The starting design was an antibody Fv directed at a DUF4248 domain-containing protein from Cyclobacteriaceae, and it sat against a largely helical surface using loops from both chains. All structures and binding effects described here came from computation rather than measurement.

Target sequence: MAKRERSVIYAKDIMKITGRSKTYAYGLLKKIKAFFSKDNHQLVTIDEYARFHGIPVEKVMEYL

Starting design: VH: QVQLVQSGAEVKKPGASVKVSCKASGYTFDDYKINWVRQAPGQGLEWMGEINFLFDYSYYDEKFQGRVTMTRDTSISTAYMELSRLRSDDTAVYYCARSDYGSGGSLAYWGQGTTVTVSS VL: DIQMTQSPSFLSASVGDRVTITCRASQSISNFLAWYQQKPEKAPKRLIYKASSLQSGVPSRFSGSGSGTEFTLTISSLQPEDFATYYCQQYNNYPHTFGQGTKLEIK

In silico complex, binder last:
């Protein structure tokens, strides 16, 4: 069974990247969703996370 | 309440450097990017760059690459912009401004501005 | 770099008028555009973000529209306190360029 490359960022990833709390991570996802005009049940992509922070996707992938 | 308070006016000679400070309060300093924007007398706004404190990663406008450095001191919630090898056309008001995550990443909050005059 | 061109550069109007300022991007910036108001000797103040979202505390007579390359700031009924210079800014691509500004004078 083929595995696709990872394309979504979750709160646990933000906690790993930043070393911050679960509460911070969920709050950040809410802000990123607002930035891209998404609602709460939509997922945030790694591309969107990188775009939001103004850094290359490759840099985000280094922290994951 | 978000507040950005900048250091006072500076008078410099050509060839010198200037370092402008921007002290933030009313929010978690490391959570938001700081942008630097300048405005020469009678002219429009000119974006200089931004610093992302979480990643310690900066983007500078190519016009300033090699002459500008944007840094911070998290312990006192202060951002800095240093511009070296000053020229007379660097005379401007320099603003710091904070992005706004949830409102689209544009510049929601601005410092009062710091006048830098470069004259021989 | 994305060039942002505002028009007109200079505008004179009377209290109560509807005024429109336009901003054109040299390539698509989606809806990542903000409008700022700047009064003499003051820092800029954000009015509009994401092309059409009104900043909290900004009067409802201000509105923004557009996407892609063409954007408009509208003041539906001009007030004396609206005398200022207005700037657009794109934040889709680095560097985050400003338009050259539109100076609005009240007759």
């Amino acid at each position: 069974m083929a595995k696709r490359e990872r394309s979504v960022i979750y709160a646990k990833d933000i906690m790993k990247i930043t070393g911050r709390s679960k509460t911070y991570a969920y709050g950040l996802l809410k802000k990123i969703k607002a930035f891209f005009s998404k609602d709460n049940h939509q997922l945030v992509t790694i591309d969107e996370y990188a775009r939001f922070h103004g850094i290359p996707v490759e840099k985000v992938m280094e922290y994951l | 309440q978000v507040q950005l308070v900048q250091s006072g006016a500076e008078v410099k000679k050509p060839g010198a450097s200037v370092k402008v400070s921007c002290k933030a309060s009313g929010y978690t300093f490391d959570d938001y990017k700081i942008n630097w924007v300048r405005q020469a007398p009678g002219q429009g706004l000119e974006w200089m760059g931004e610093i992302n404190f979480l990643f310690d990663y900066s983007y500078y406008d190519e016009k300033f690459q090699g002459r500008v450095t944007m840094t911070r001191d998290t312990s006192i919630s202060t951002a800095y912009m240093e511009l070296s090898r000053l020229r007379s056309d660097d005379t401007a008001v320099y603003y710091c401004a904070r992005s706004d995550y949830g409102s689209g990443g544009s510049l929601a909050y601005w410092g009062q501005g710091t006048t830098v005059t470069v004259s021989s | 770099d994305i060039q942002m061109t505002q028009s007109p550069s200079f505008l004179s109007a009377s209290v109560g008028d509807r005024v429109t300022i336009t901003c054109r991007a040299s390539q698509s910036i989606s809806n990542f555009l903000a409008w700022y108001q700047q009064k003499p000797e003051k820092a800029p103040k954000r009015l509009i973000y994401k092309a059409s979202s009104l900043q909290s505390g900004v009067p409802s007579r201000f509105s923004g529209s557009g996407s892609g390359t063409e954007f408009t700031l509208t003041i539906s009924s001009l007030q004396p306190e609206d005398f200022a210079t207005y700037y657009c800014q794109q934040y889709n691509n680095y560097p985050h360029t400003f338009g050259q500004g539109t100076k609005l004078e009240i007759k």

Residues are numbered sequentially along each chain, not by an antibody scheme. In CDR-H2, heavy F55 lay against target I17, Y49, H53, I55 and Y63, heavy Y57 rested on target I55 and P56, and heavy N52 hydrogen-bonded to target H53. Heavy D31 formed a salt bridge with target R20, heavy K33 bonded to the backbone of target F52, and heavy Y101 leaned on target K31 and F52. Light F32 covered target F35 and F36, while light K50 bonded to target A34, F35 and S37. The backbone of light Y91 bonded to target R51, and light Y94 met target G54.

## Design 1: heavy Y101F

With heavy Y101F, predicted binding was on par with the parent sequence, meaning the best design so far. Without its hydroxyl, the ring still lay against target F52 but no longer against K31. The hydroxyl appeared dispensable, and the swap was not carried forward.

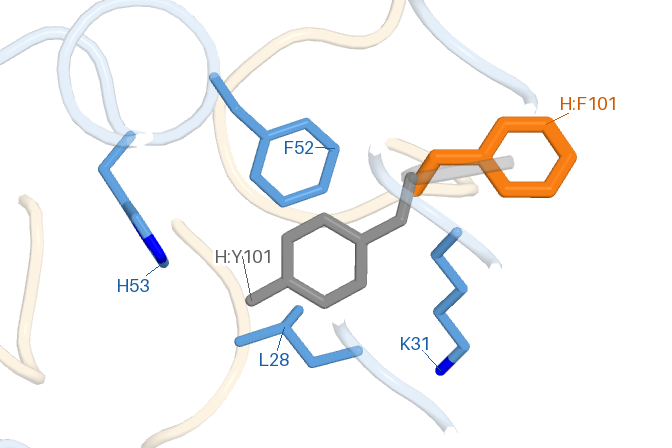
Heavy Y101F near target L28, K31, F52 and H53, with the old side chain gray, the new one orange and target residues blue. The close-ups each come from a single predicted structure, whose polar contacts are dashed; the description keeps to bonds found in a majority of the models.

## Design 2: heavy F55R

By the model's reckoning, the heavy F55R variant was a weaker binder than the parent sequence. Phenylalanine had occupied the largely hydrophobic patch around target I17, I55 and Y63, and the variant could not be placed reliably. Burying a charge there was probably costly, and phenylalanine stayed.

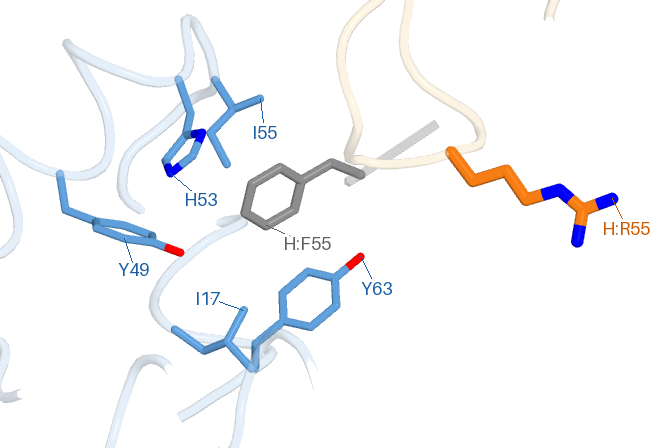
Heavy F55R, laid onto the parent's pose, with target I17, Y49, H53, I55 and Y63.

## Design 3: light N92L

For this binder, light N92L was predicted to be binding-neutral. Asparagine had only grazed target R51, whereas leucine lay against it and formed a hydrogen bond through its own backbone. The added contact in CDR-L3 brought no evident benefit, and the parent sequence stood.

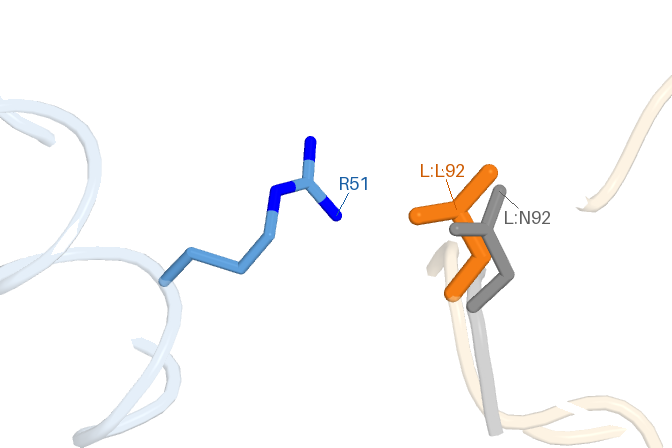
Light N92L beside target R51.

## Design 4: heavy Y59T

The computed outcome of heavy Y59T was positive for binding, and this design became the parent sequence. The CDR-H2 tyrosine had made no lasting contact with the target, and threonine merely brushed target G54. So faint a contact explained little, although a smaller side chain may have fitted more easily.

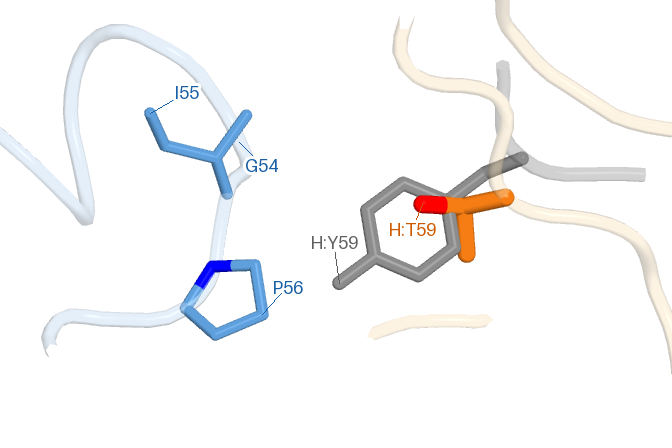
Heavy Y59T near target G54, I55 and P56.

## Design 5: heavy Y57E

Heavy Y57E gave what was expected to be a far poorer binder than the parent sequence, and it was dropped. Tyrosine had lain across target I55, P56 and K59, while the variant had no dependable binding position. Glutamate can pair with lysine, but it probably could not replace a broad ring on this mostly nonpolar surface.

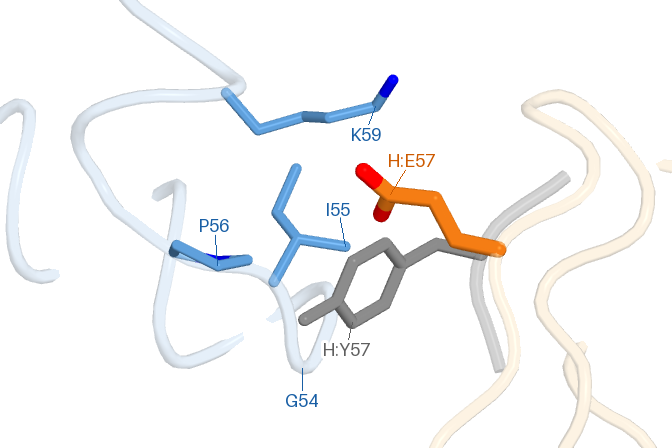
Heavy Y57E, laid onto the parent's pose, with target G54, I55, P56 and K59.

## Design 6: heavy T59N

The model rated the heavy T59N variant a stronger binder than the parent sequence, and the swap was kept. Where threonine had skimmed target G54, asparagine hydrogen-bonded to its backbone, plausibly because the amide reached farther. Elsewhere, heavy S103 gained a bond to target H53, and heavy K33 lost its bond to the target F52 backbone.

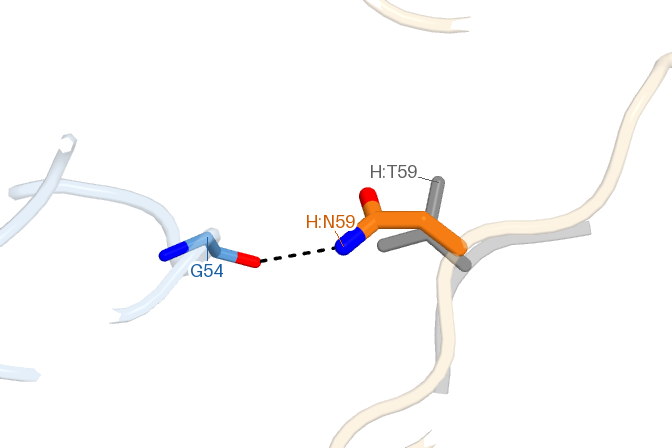
Heavy T59N beside target G54.

## Design 7: heavy Y57W

Heavy Y57W neither helped nor hindered predicted binding. Tryptophan preserved the packing against target I55 and P56 but gave up that against K59, suggesting that either aromatic ring could cover the important surface. Tyrosine remained in the parent sequence.

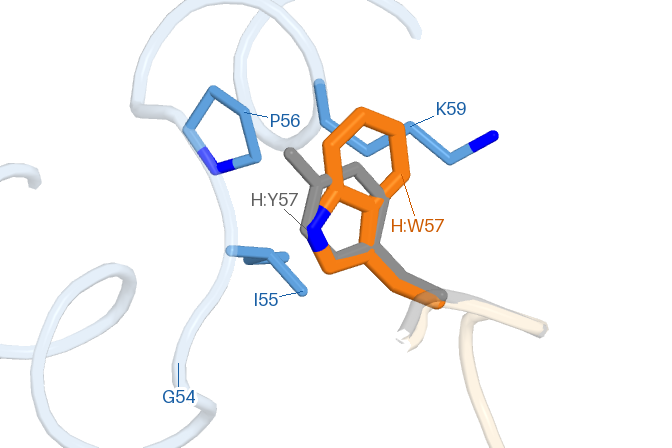
Heavy Y57W near target G54, I55, P56 and K59.

## Design 8: light K50Y

Computed against the parent sequence, light K50Y was negative for binding and was not retained. The CDR-L2 lysine had hydrogen-bonded to target S37 and the backbones of A34 and F35. Tyrosine kept only the F35 bond and packed against that residue, apparently a poor exchange for an ammonium group that can serve several acceptors. Heavy K33 also regained its bond to target F52, while heavy S103 lost its bond to target H53.

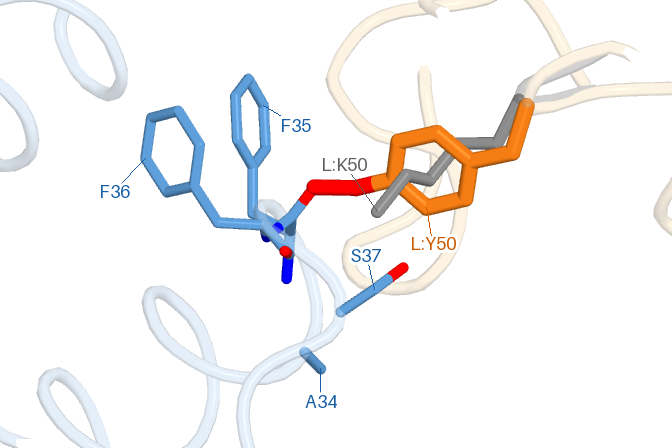
Light K50Y, with the parent laid onto the variant's pose, near target A34, F35, F36 and S37.

## Design 9: heavy Y57E

Heavy Y57E, now made alongside heavy N59, was predicted to bind far more weakly than the parent sequence. The ring that covered target I55, P56 and K59 was removed, and again no reliable placement emerged. The nearby asparagine evidently did not compensate, and tyrosine stayed.

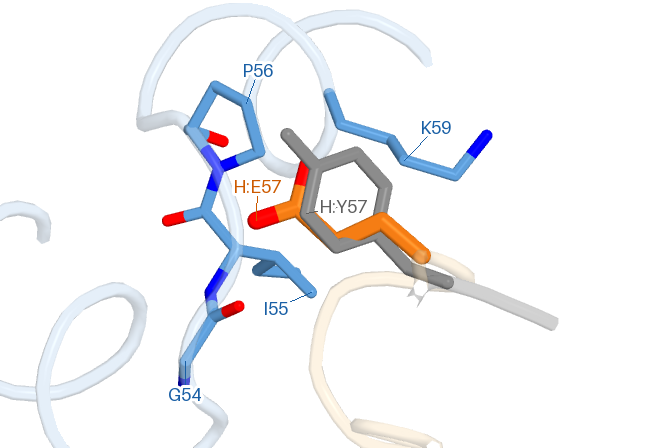
Heavy Y57E, superposed on the parent's pose, beside target G54, I55, P56 and K59.

## Design 10: heavy Y101L/light Y91L

In the model, heavy Y101L/light Y91L bound more strongly than the parent sequence, and both swaps were carried forward. Heavy Y101 had by then only light contact with target K31 and F52, whereas leucine packed against both. At light position 91, a glancing contact shifted from target F35 to R51. The bond from heavy K33 to target F52 returned, and that from heavy S103 to target H53 disappeared. Closer CDR-H3 packing may have helped, but neither swap was tested alone.

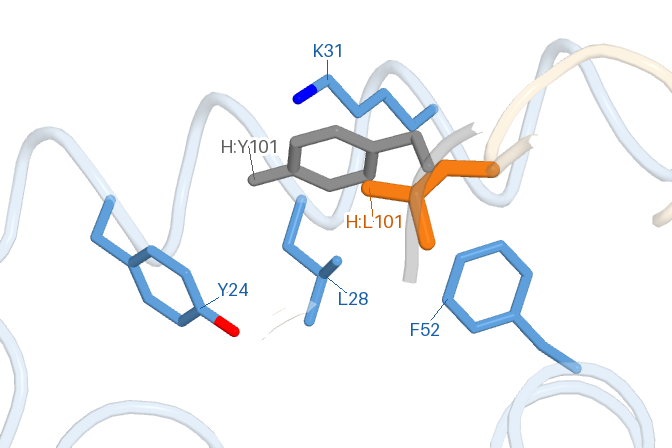
Heavy Y101L near target Y24, L28, K31 and F52.

## Design 11: heavy D31Y/F55I

Heavy D31Y/F55I severely hindered predicted binding and was discarded. The swaps removed both the charge paired with target R20 and the ring seated among target I17, Y49, H53, I55 and Y63. The variant's position on the target was uncertain, and the damage could not be apportioned between them.

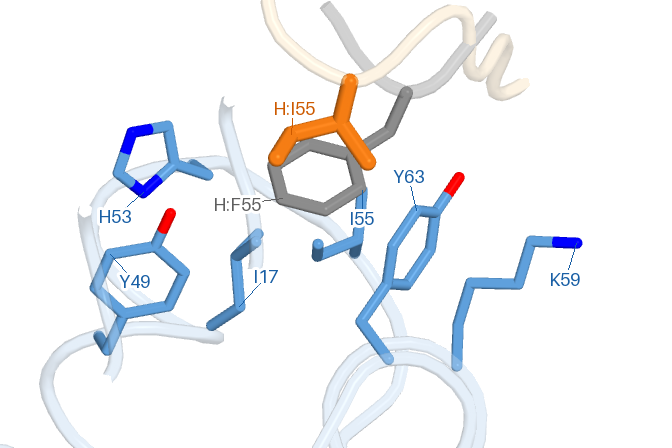
Heavy F55I with target I17, Y49, H53, I55, K59 and Y63.

## Design 12: heavy F53P/A108P

The calculation for heavy F53P/A108P came out positive for binding, making this the new parent sequence. Neither position, in CDR-H2 and CDR-H3 respectively, touched the target consistently before or after. Heavy L54 even lost its packing against target T18, as did heavy F55 against target Y49, so the contacts did not explain the gain. Proline restricts the backbone, and either swap might have steadied a useful loop shape.

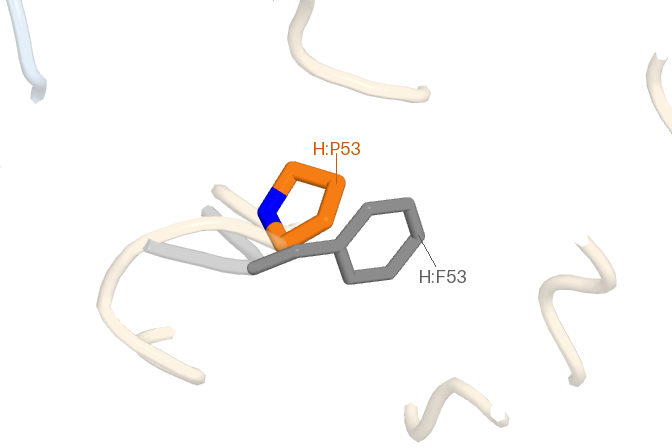
Heavy F53P, with no target residue close enough to be drawn.

## Design 13: light L91G

Light L91G yielded a poorer predicted binder than the parent sequence, so leucine stayed. Its backbone had hydrogen-bonded to target R51, which glycine scarcely reached. Light K50 also lost its bond to target S37, although heavy F55 recovered contact with target Y49. Glycine can make the same backbone bond, so the side chain had perhaps served to hold the loop in place.

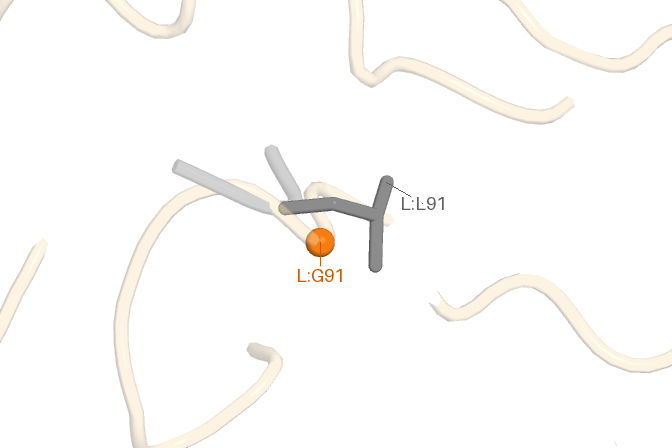
Light L91G, with no target residue near enough to be shown.

## Design 14: heavy K33N/G105F

The model judged heavy K33N/G105F a weaker binder than the parent sequence, and neither swap was kept. Lysine had bonded to the target F52 backbone and lain along H53, whereas asparagine bonded to the H53 backbone. Glycine had grazed target F35, and phenylalanine instead pressed against target F52. Heavy D31 gained a bond to target Y24 and heavy N52 gained contact with target I55, but bonds from heavy N52 to the target H53 side chain and from light K50 to target S37 were lost. The disturbed hydrogen bonds may have outweighed the new contacts.

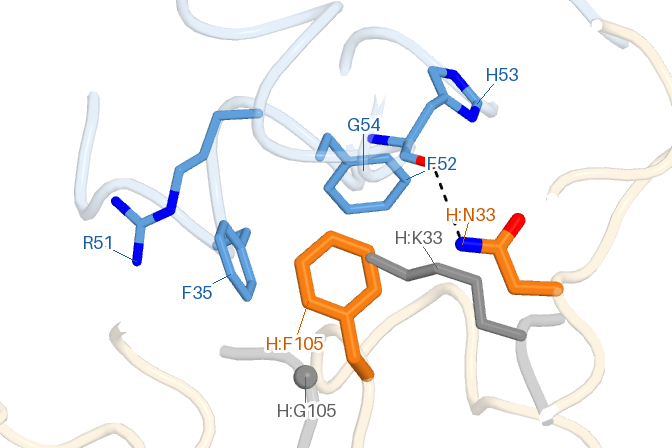
Heavy K33N/G105F near target F35, R51, F52, H53 and G54.

## Design 15: heavy D31R/L101V

Heavy D31R/L101V hindered modelled binding, leaving the parent sequence unchanged. Arginine lay against target Y24 but replaced the salt bridge to target R20 with a close approach of like charges. Valine retained leucine's contacts with target K31 and F52. Repulsion was therefore a plausible cause, though the swaps were not separated.

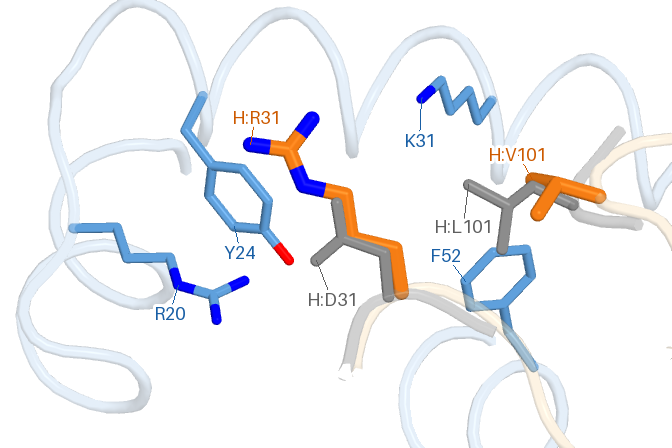
Heavy D31R/L101V near target R20, Y24, K31 and F52.

## The final design and the target's preferences

Design 12 was the best overall, with far better predicted binding than the start. It carried heavy F53P/Y59N/Y101L/A108P and light Y91L.

Final design: VH: QVQLVQSGAEVKKPGASVKVSCKASGYTFDDYKINWVRQAPGQGLEWMGEINPLFDYSNYDEKFQGRVTMTRDTSISTAYMELSRLRSDDTAVYYCARSDLGSGGSLPYWGQGTTVTVSS VL: DIQMTQSPSFLSASVGDRVTITCRASQSISNFLAWYQQKPEKAPKRLIYKASSLQSGVPSRFSGSGSGTEFTLTISSLQPEDFATYYCQQLNNYPHTFGQGTKLEIK

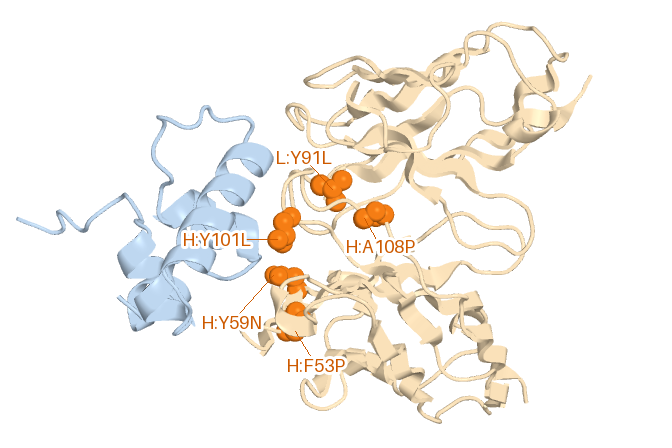
The final complex, with the target pale blue, the binder pale orange and side chains that differ from the start as orange spheres.

The predictions favored aromatic packing from CDR-H2: phenylalanine at heavy 55 against target I17, H53, I55 and Y63, and tyrosine or tryptophan at heavy 57 over target I55 and P56. Around this core they favored polar side chains reaching the target backbone, notably heavy N59 at target G54 and light K50 at target A34 and F35. Heavy N52, light F32 and light Y94 also lined the interface but were never varied.

Paired swaps gave less direct support for an acid at heavy 31 facing target R20, lysine at heavy 33, leucines at heavy 101 and light 91, and prolines at heavy 53 and 108. The predictions argued against replacing the CDR-H2 contact rings with charged residues, above all glutamate at heavy 57, and against tyrosine at light 50, glycine at light 91 and, more tentatively, a positive charge beside target R20.